Scientist: The target is a plant (S)-ureidoglycine aminohydrolase cupin domain-containing protein, or possibly one domain of it: MASSSSSNPEDMSTDPSNLTILVERDPPESRLAELGIKSWPKWGCPPGKFPLKFEAKQTSYLLKGKVKAYIKESSECVEFGARDLVTIPKGLSCTWDVSIAVDKHYKFDPS

The starting nanobody, numbered sequentially rather than by an antibody scheme, is: DVQLQASGGGSVQAGGSLRLSCVASQNISRFQSMGWYRQVPGSQRERVALIIGEYTDYAGSVEGRFTISRDNAKNSIYLQMNNLKPEDSAVYYCRADGSRSYWGQGTQVTVSS

The predicted pose of the binder on its target:
């Protein structure tokens, strides 16, 4: 089976039909420092339900928030919140159901 | 590349109104969010309004006086500013978040007492 399923498109295969949101919960301070998250721009949104489309890979670290993300045309729902490091692949469309206002650092990951 | 052009600033007496416009060089429905920010010299830019699809949010200092809106056909967002106060004087910038963050050039709003 040459189409080994990998959720990371930078690995040896492309997997455009299996987009998902990766969550690393409460990463250690040394990992956050290595990534340089404090130098990343800030973004936030109020509670609510709104559709989002990610035209580039985005890595986010939530300072505050609680989100259920429903991935478009999938049964998958991904939950994340404060102190989570969240990676959203290029091309993903989802609906965020935000129950606690989001405050996060983020960056677009061109490579 | 995305270009944003903000306009509509000017001078007005306190209690007056202004309407700012921001025109994007591409279809604004592709952005995950857009907003209006303002900056006085020596301070950081502060967000005054946010729009995500149908949802809007405002800074407390402008709630009830400012309204952000979107016109997808004109690739534009607007900021209707009513009951203006001298503390609203600032350079106003529009911002869009999509494949990266984009900023427009500022437009000056001056409110005299």
């Amino acid at each position: 089976m040459a189409s080994s399923s990998s959720s990371n498109p930078e690995d040896m295969s492309t997997d455009p039909s299996n987009l998902t949101i990766l969550v690393e919960r409460d990463p250690p301070e040394s990992r956050l420092a290595e990534l340089g998250i404090k130098s990343w721009p800030k973004w936030g949104c109020p509670p609510g339900k709104f559709p989002l489309k990610f035209e580039a890979k985005q890595t986010s670290y939530l300072l505050k928030g609680k989100v259920k993300a429903y991935i478009k045309e999938s049964s998958e729902c991904v939950e994340f919140g404060a102190r989570d490091l969240v990676t959203i692949p290029k091309g993903l469309s989802c609906t965020w159901d935000v129950s606690i206002a989001v405050d996060k650092h983020y960056k677009f990951d061109p490579s | 590349d995305v270009q944003l052009q903000a306009s509509g600033g000017g001078s007005v007496q306190a209690g007056g109104s202004l309407r700012l416009s921001c025109v994007a060089s591409q279809n604004i429905s592709r952005f995950q969010s857009m907003g209006w920010y303002r900056q006085v010299p020596g301070s950081q830019r502060e967000r005054v309004a946010l729009i995500i699809g149908e949802y809007t949010d405002y800074a407390g200092s402008v709630e009830g006086r400012f309204t952000i809106s979107r016109d997808n056909a004109k690739n534009s967002i607007y900021l209707q500013m009513n009951n203006l106060k001298p503390e609203d004087s600032a350079v106003y910038y529009c911002r869009a978040d999509g494949s990266r963050s984009y900023w427009g050039q500022g437009t000056q709003v001056t409110v005299s007492s």

Where does it sit?

Colleague: On strands bearing the target's W43, F50, Y106 and F108, and on nearby loops carrying P46 and E55. Nothing here has been made or assayed, so all structures and binding effects are predictions.

Scientist: The first step is R30->K, R100->K and S101->G. In CDR1, R30 forms a salt bridge with the target's E55. In CDR3, R100 grazes target F108 and S101 hydrogen-bonds to target Y106. What happens?

Colleague: The variant is predicted to bind more weakly, with no reliable pose. Lysine keeps the charges, but glycine has no hydroxyl to offer Y106, which may matter.

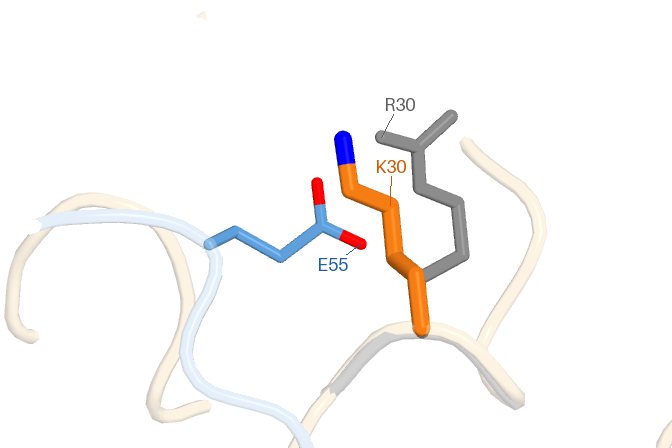
R30->K overlaid on the earlier pose near target E55, with the old side chain gray, the new one orange and the target blue. The close-ups each come from a single predicted structure, whose polar contacts are dashed; the text goes by what most predictions agree on, which may be fewer bonds.

Scientist: Back on the starting design, what about R30->N, L50->M and S99->G? Besides R30's salt bridge, CDR2's L50 rests against target C45, and CDR3's S99 brushes target E55, A56 and F108.

Colleague: Weaker binding is predicted, and the placement is uncertain. Neutral asparagine cannot form a salt bridge, though any of the replacements could be responsible.

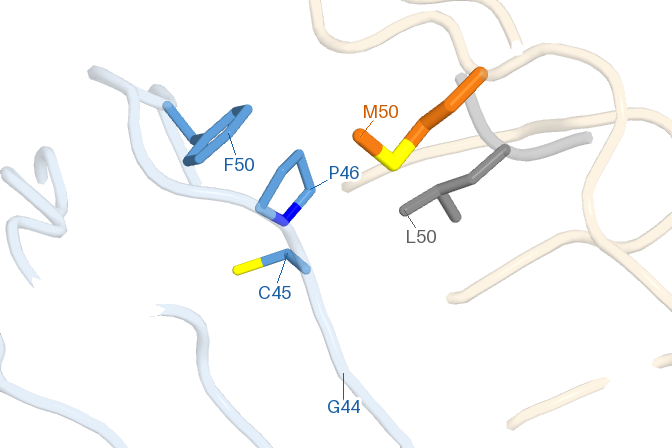
L50->M beside target G44, C45, P46 and F50.

Scientist: And Y55->W, S99->K and R100->N? CDR2's Y55 lies against target K49 and F50 and hydrogen-bonds to K49's backbone; the other two make only glancing contact.

Colleague: This is also predicted to bind more weakly, without a trustworthy pose. Tryptophan is bulkier and lacks tyrosine's hydroxyl, so it may fit poorly.

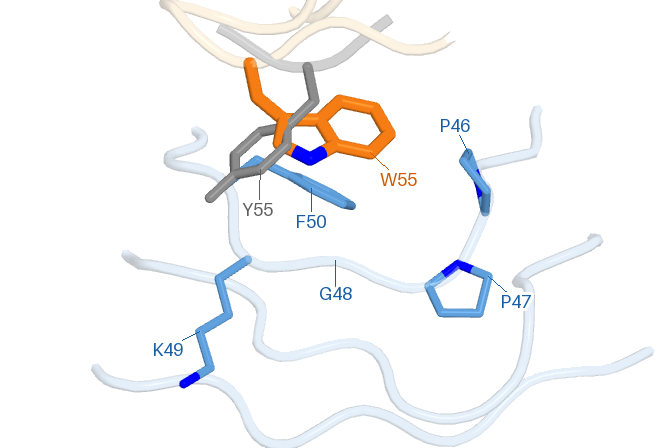
Y55->W beside target residues P46 through F50.

Scientist: Take R30->Q with I52->A. R30 pairs with target E55, and CDR2's I52 sits against target W43 and F50.

Colleague: The pair is predicted to bind more weakly, and no convincing pose emerges. Removing both a charge and hydrophobic bulk could undermine separate anchors.

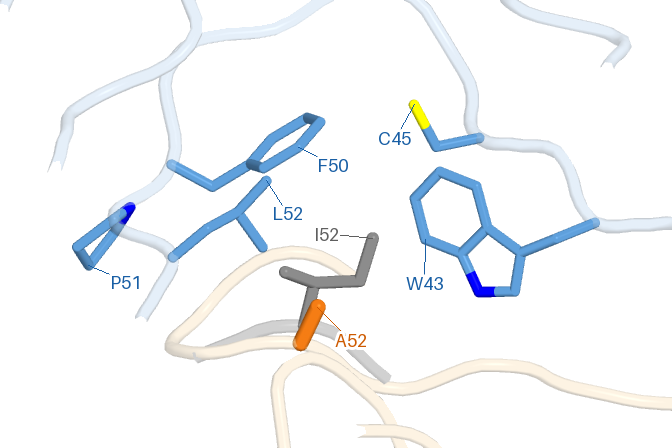
I52->A overlaid on the earlier pose near target W43, F50 and L52.

Scientist: What about D97->E alone? This CDR3 aspartate hydrogen-bonds to target Y106.

Colleague: Predicted binding is weaker, with the pose in doubt. The charge is unchanged, which suggests that the side chain's length matters here.

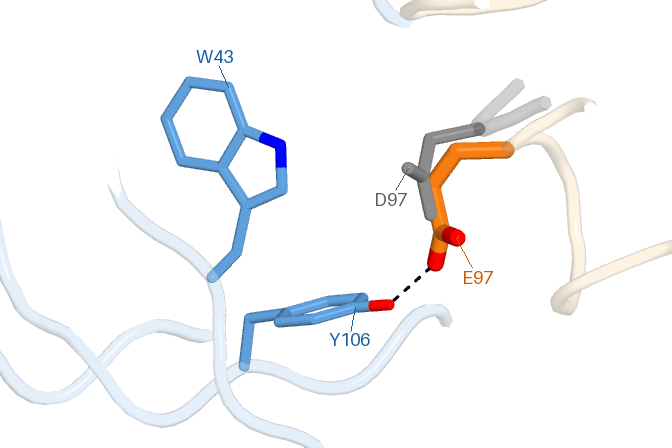
D97->E beside target W43 and Y106.

Scientist: Next are R100->G and S101->I, where arginine grazes target F108 and serine bonds to target Y106.

Colleague: This variant is predicted to bind much more tightly and becomes the working design. G100 still only grazes F108, while I101 nestles against target P41, Y106 and F108. Covering those rings with a hydrophobic side chain plausibly outweighs the lost hydrogen bond, although glycine may contribute too.

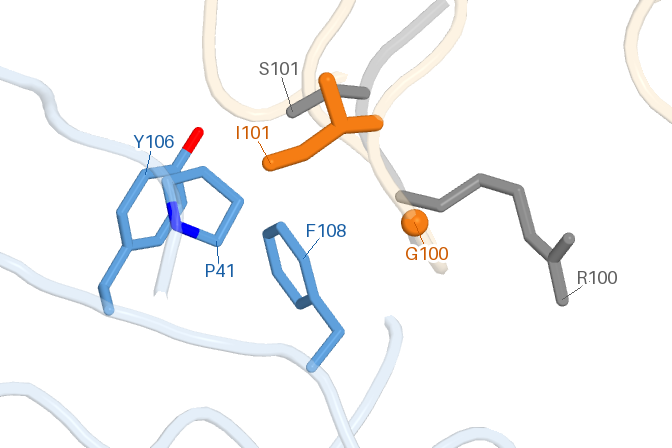
S101->I and R100->G beside target P41, Y106 and F108.

Scientist: From there, how do I52->V, D57->E and R95->K fare? I52 touches target W43 and F50, CDR2's D57 touches target P46, and CDR3's R95 hydrogen-bonds to target Y106 and K42's backbone.

Colleague: They are predicted to bind much more weakly, with no dependable pose. Each is conservative, but valine covers less surface, glutamate is longer, and lysine lacks arginine's spread of hydrogen-bond donors.

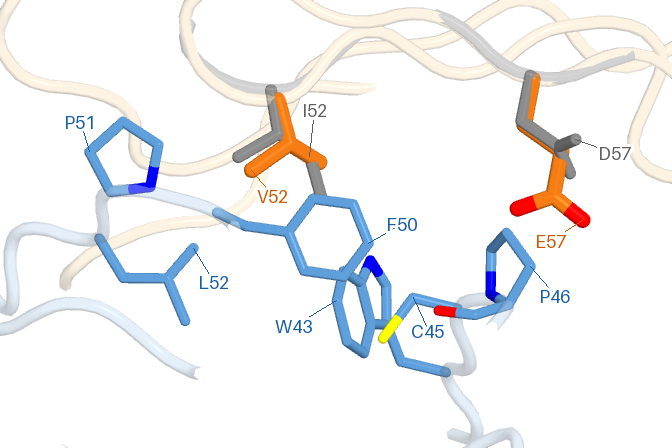
I52->V and D57->E overlaid on the earlier pose near target W43, P46 and F50.

Scientist: And R30->Y with S33->Y, both in CDR1? R30 has its salt bridge, and S33 hydrogen-bonds to target W43.

Colleague: Far weaker binding is expected, and the binder cannot be placed with confidence. The charge pair is no longer possible, and a ring replacing little serine may crowd the interface.

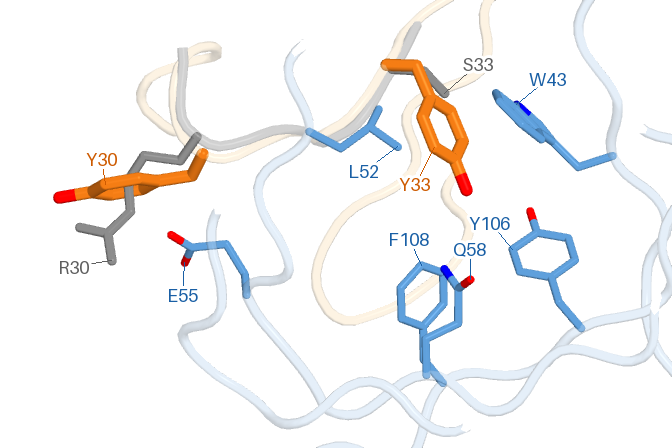
R30->Y and S33->Y overlaid on the earlier pose near target W43, E55 and Y106.

Scientist: Consider Q32->F, G100->R and I101->E. CDR1's Q32 leans on target L52 and F54, G100 skims target F108, and I101 covers target P41, Y106 and F108.

Colleague: The combination is predicted to bind much more weakly. F32 shifts to target W43 and F108, R100 scarcely reaches Y106 and F108, and E101 keeps only P41. A carboxylate probably suits that aromatic patch poorly, though its effect isn't isolated.

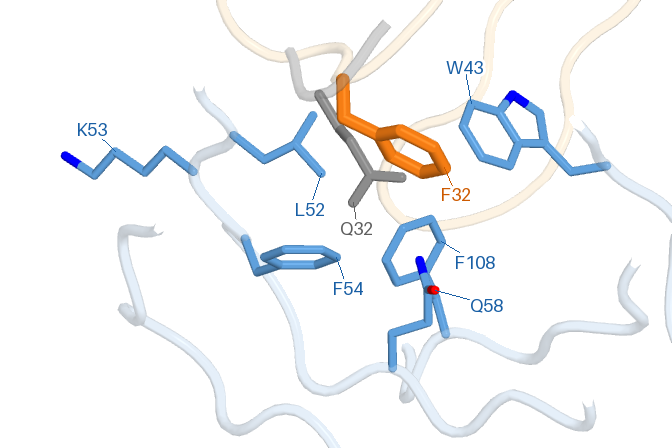
Q32->F beside target W43, L52, F54 and F108.

Scientist: What does S99->N do alone? The serine lightly touches target E55, A56, F108 and P110.

Colleague: It is predicted to bind more tightly, so it joins the working design. N99 only brushes A56 and F108, and the binder's R95 loses its bond to Y106. These contacts don't explain the gain.

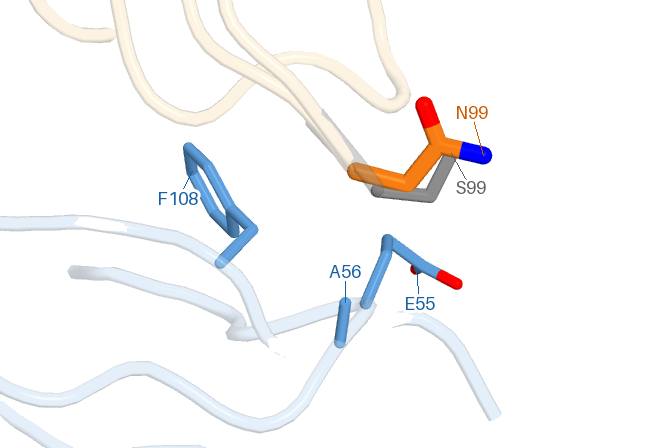
S99->N beside target E55, A56 and F108.

Scientist: Now L50->F, Y55->L and G98->Y. L50 touches target C45, Y55 contacts target F50 and K49's backbone, and CDR3's G98 barely reaches target F108.

Colleague: Tighter binding is predicted, and all three are carried forward. The binder's F50 spans target W43, C45 and P46, L55 meets target G48 and F50, and Y98 lies against target E55. Binder Q32 gains contact with target L52 and a bond to K53's backbone, and R95 regains Y106, while S33 packs less against W43. The added rings likely bury more surface, but the credit can't be divided.

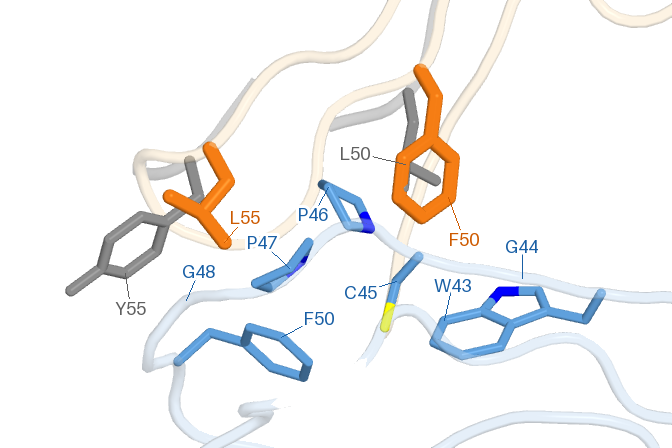
L50->F and Y55->L beside target W43, C45, P46, G48 and F50.

Scientist: How about Q32->F, L55->Y and N99->T? Q32 now touches target L52, F54 and F108 and hydrogen-bonds to Q58 and K53's backbone. L55 meets target G48 and F50, and N99 rests on target E55.

Colleague: That is predicted to bind more weakly. F32 keeps the packing and adds target W43, but cannot make glutamine's hydrogen bonds, a plausible cost. Y55 meets target P46 and F50, and T99 meets A56. The binder's F50 also loses W43, and R95 loses Y106.

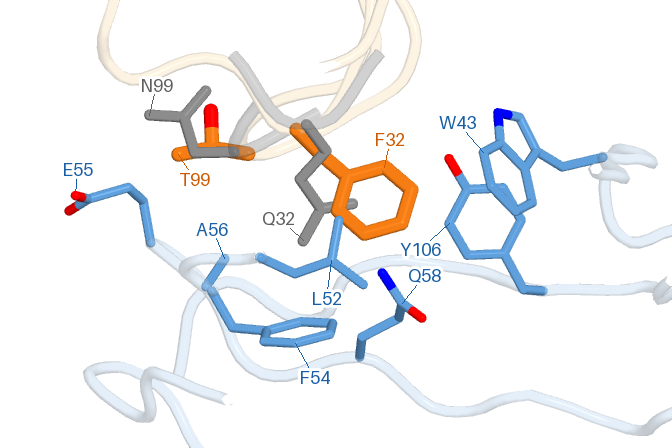
Q32->F and N99->T beside target W43, L52, F54, A56 and Q58.

Scientist: And I52->L, L55->V and N99->F? I52 sits on target W43 and F50, L55 on G48 and F50, and N99 on E55.

Colleague: The prediction is much weaker binding. The new leucine adds target L52, V55 retains only target F50, and F99 touches E55 and A56. Binder Q32 loses target L52 and F54, and R95 loses Y106, so the altered shapes may disturb other anchors.

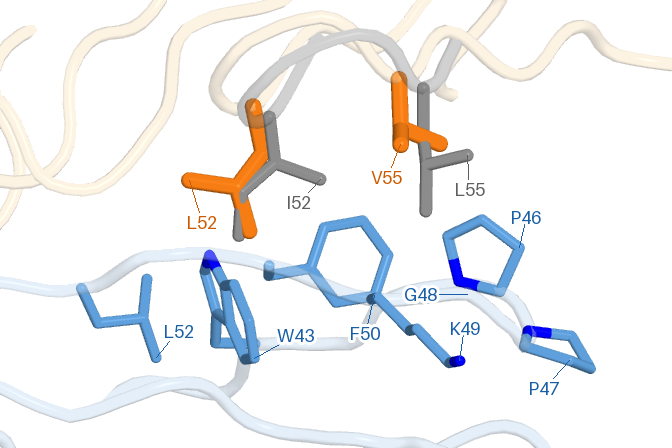
I52->L and L55->V beside target W43, G48, F50 and L52.

Scientist: What of D57->G, Y98->G and G100->E? These residues touch target P46, E55 and, faintly, F108, respectively.

Colleague: They are predicted to bind far more weakly, and the pose is unresolved. The glycines remove packing surface and may loosen the loops.

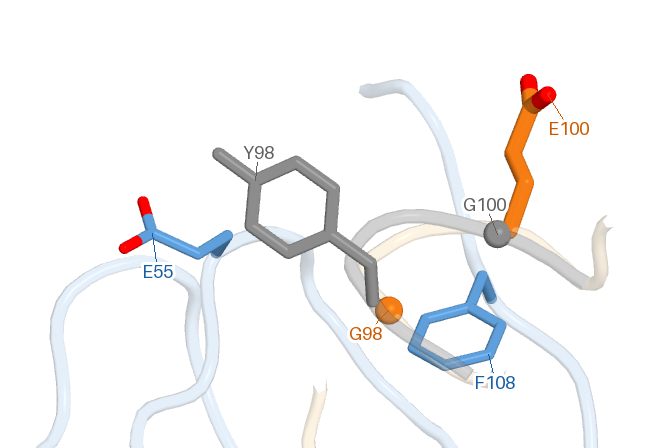
Y98->G and G100->E overlaid on the earlier pose near target E55 and F108.

Scientist: Then R30->G, D97->N and G100->L? R30 pairs with target E55, D97 bonds to Y106, and G100 skims F108.

Colleague: Again the variant is predicted to bind much more weakly, with no credible pose. Glycine forfeits the salt bridge, and asparagine accepts hydrogen bonds less strongly than aspartate; either could matter.

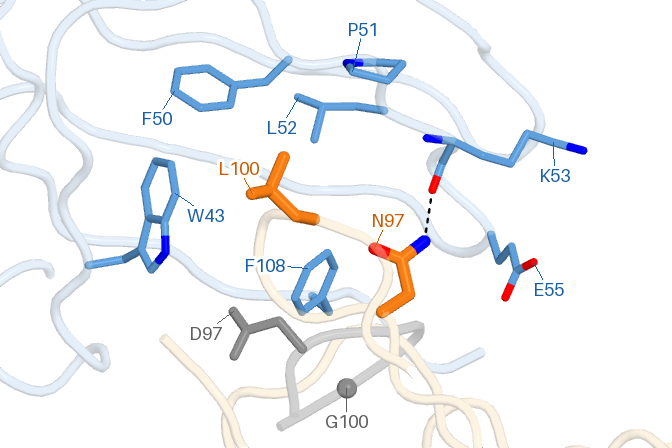
D97->N and G100->L near target W43, E55 and F108.

Scientist: Take D57->E, N99->R and G100->R, at positions touching target P46, E55 and, lightly, F108.

Colleague: Predicted binding is much weaker. E57 keeps P46, and R100 barely meets F108. R99 lies against E55 and bonds to its backbone, but approaches target K90, which may repel it. Binder F31 and S33 gain packing, while Q32 loses target L52, F54 and Q58.

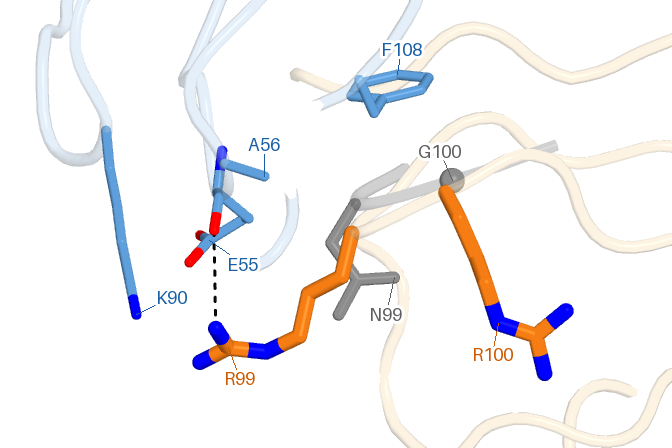
N99->R and G100->R beside target E55, A56, K90 and F108.

Scientist: What about just L55->I, where leucine touches target G48 and F50?

Colleague: It is predicted to bind about as tightly, so the working design keeps leucine. I55 holds target F50 but not G48. Binder S29, F50 and I52 gain contacts while S33 and R95 lose hydrogen bonds, changes that may offset each other.

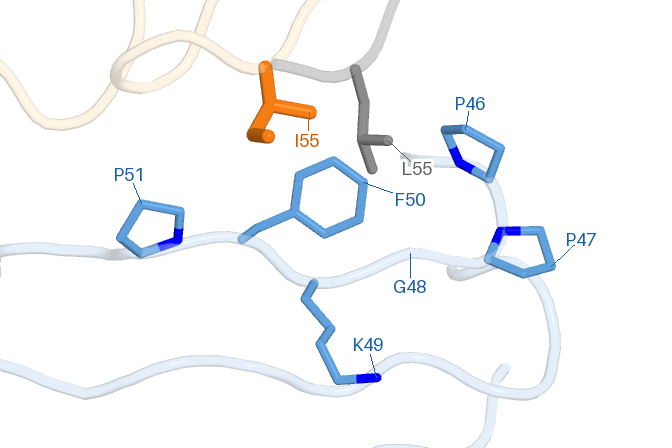
L55->I beside target P46, G48 and F50.

Scientist: And F50->L, I52->A and I101->E? The binder's F50 covers target W43, C45 and P46; I52 covers target W43 and F50; I101 covers P41, Y106 and F108.

Colleague: This is predicted to bind far more weakly. L50 keeps only C45, A52 hardly reaches target F50, and E101 keeps only P41. Uncovering so much aromatic surface is the likely cause.

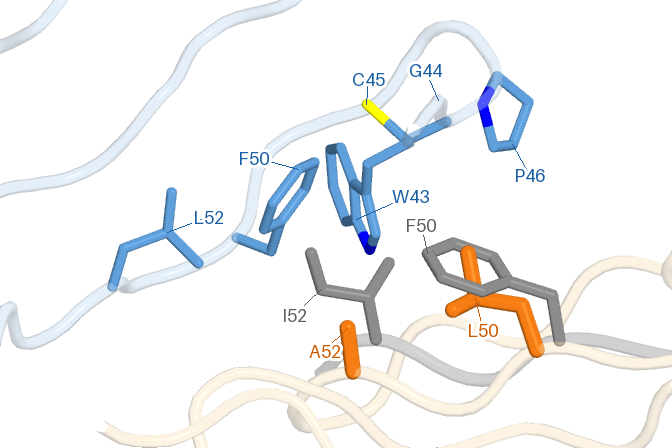
F50->L and I52->A beside target W43, C45, P46 and F50.

Scientist: Which design comes out best?

Colleague: The one carrying L50->F, Y55->L, G98->Y, S99->N, R100->G and S101->I. It has a confidently modelled interface and is predicted to bind much more tightly than the start: DVQLQASGGGSVQAGGSLRLSCVASQNISRFQSMGWYRQVPGSQRERVAFIIGELTDYAGSVEGRFTISRDNAKNSIYLQMNNLKPEDSAVYYCRADYNGIYWGQGTQVTVSS

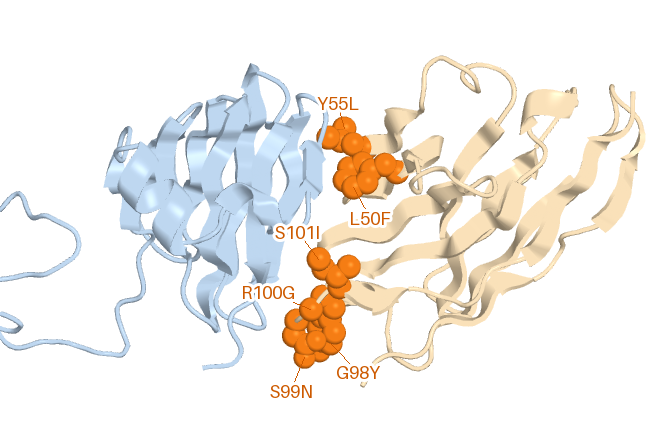
The final complex, with the target pale blue, the binder pale orange and the side chains that differ from the start as orange spheres.

Scientist: So what does this target want from a binder?

Colleague: The predictions favor hydrophobic cover for its exposed rings: an aromatic at binder position 50 and isoleucine at 52 over target W43 and its neighbors, leucine or isoleucine at 55 against target F50, and isoleucine at 101 over P41, Y106 and F108. In CDR3 they also favor tyrosine at 98, asparagine at 99 and glycine at 100.

Around that packing, they favor keeping the binder's polar anchors: R30 with target E55, Q32 with K53 and Q58, S33 with W43, framework R47 with G44's backbone, and R95 and D97 with Y106. They disfavor lengthening D97. Less certainly, since these replacements came in groups, they argue against shrinking 52, removing arginine from 30, or placing an aromatic at 32, a positive charge at 99 or an acid at 101.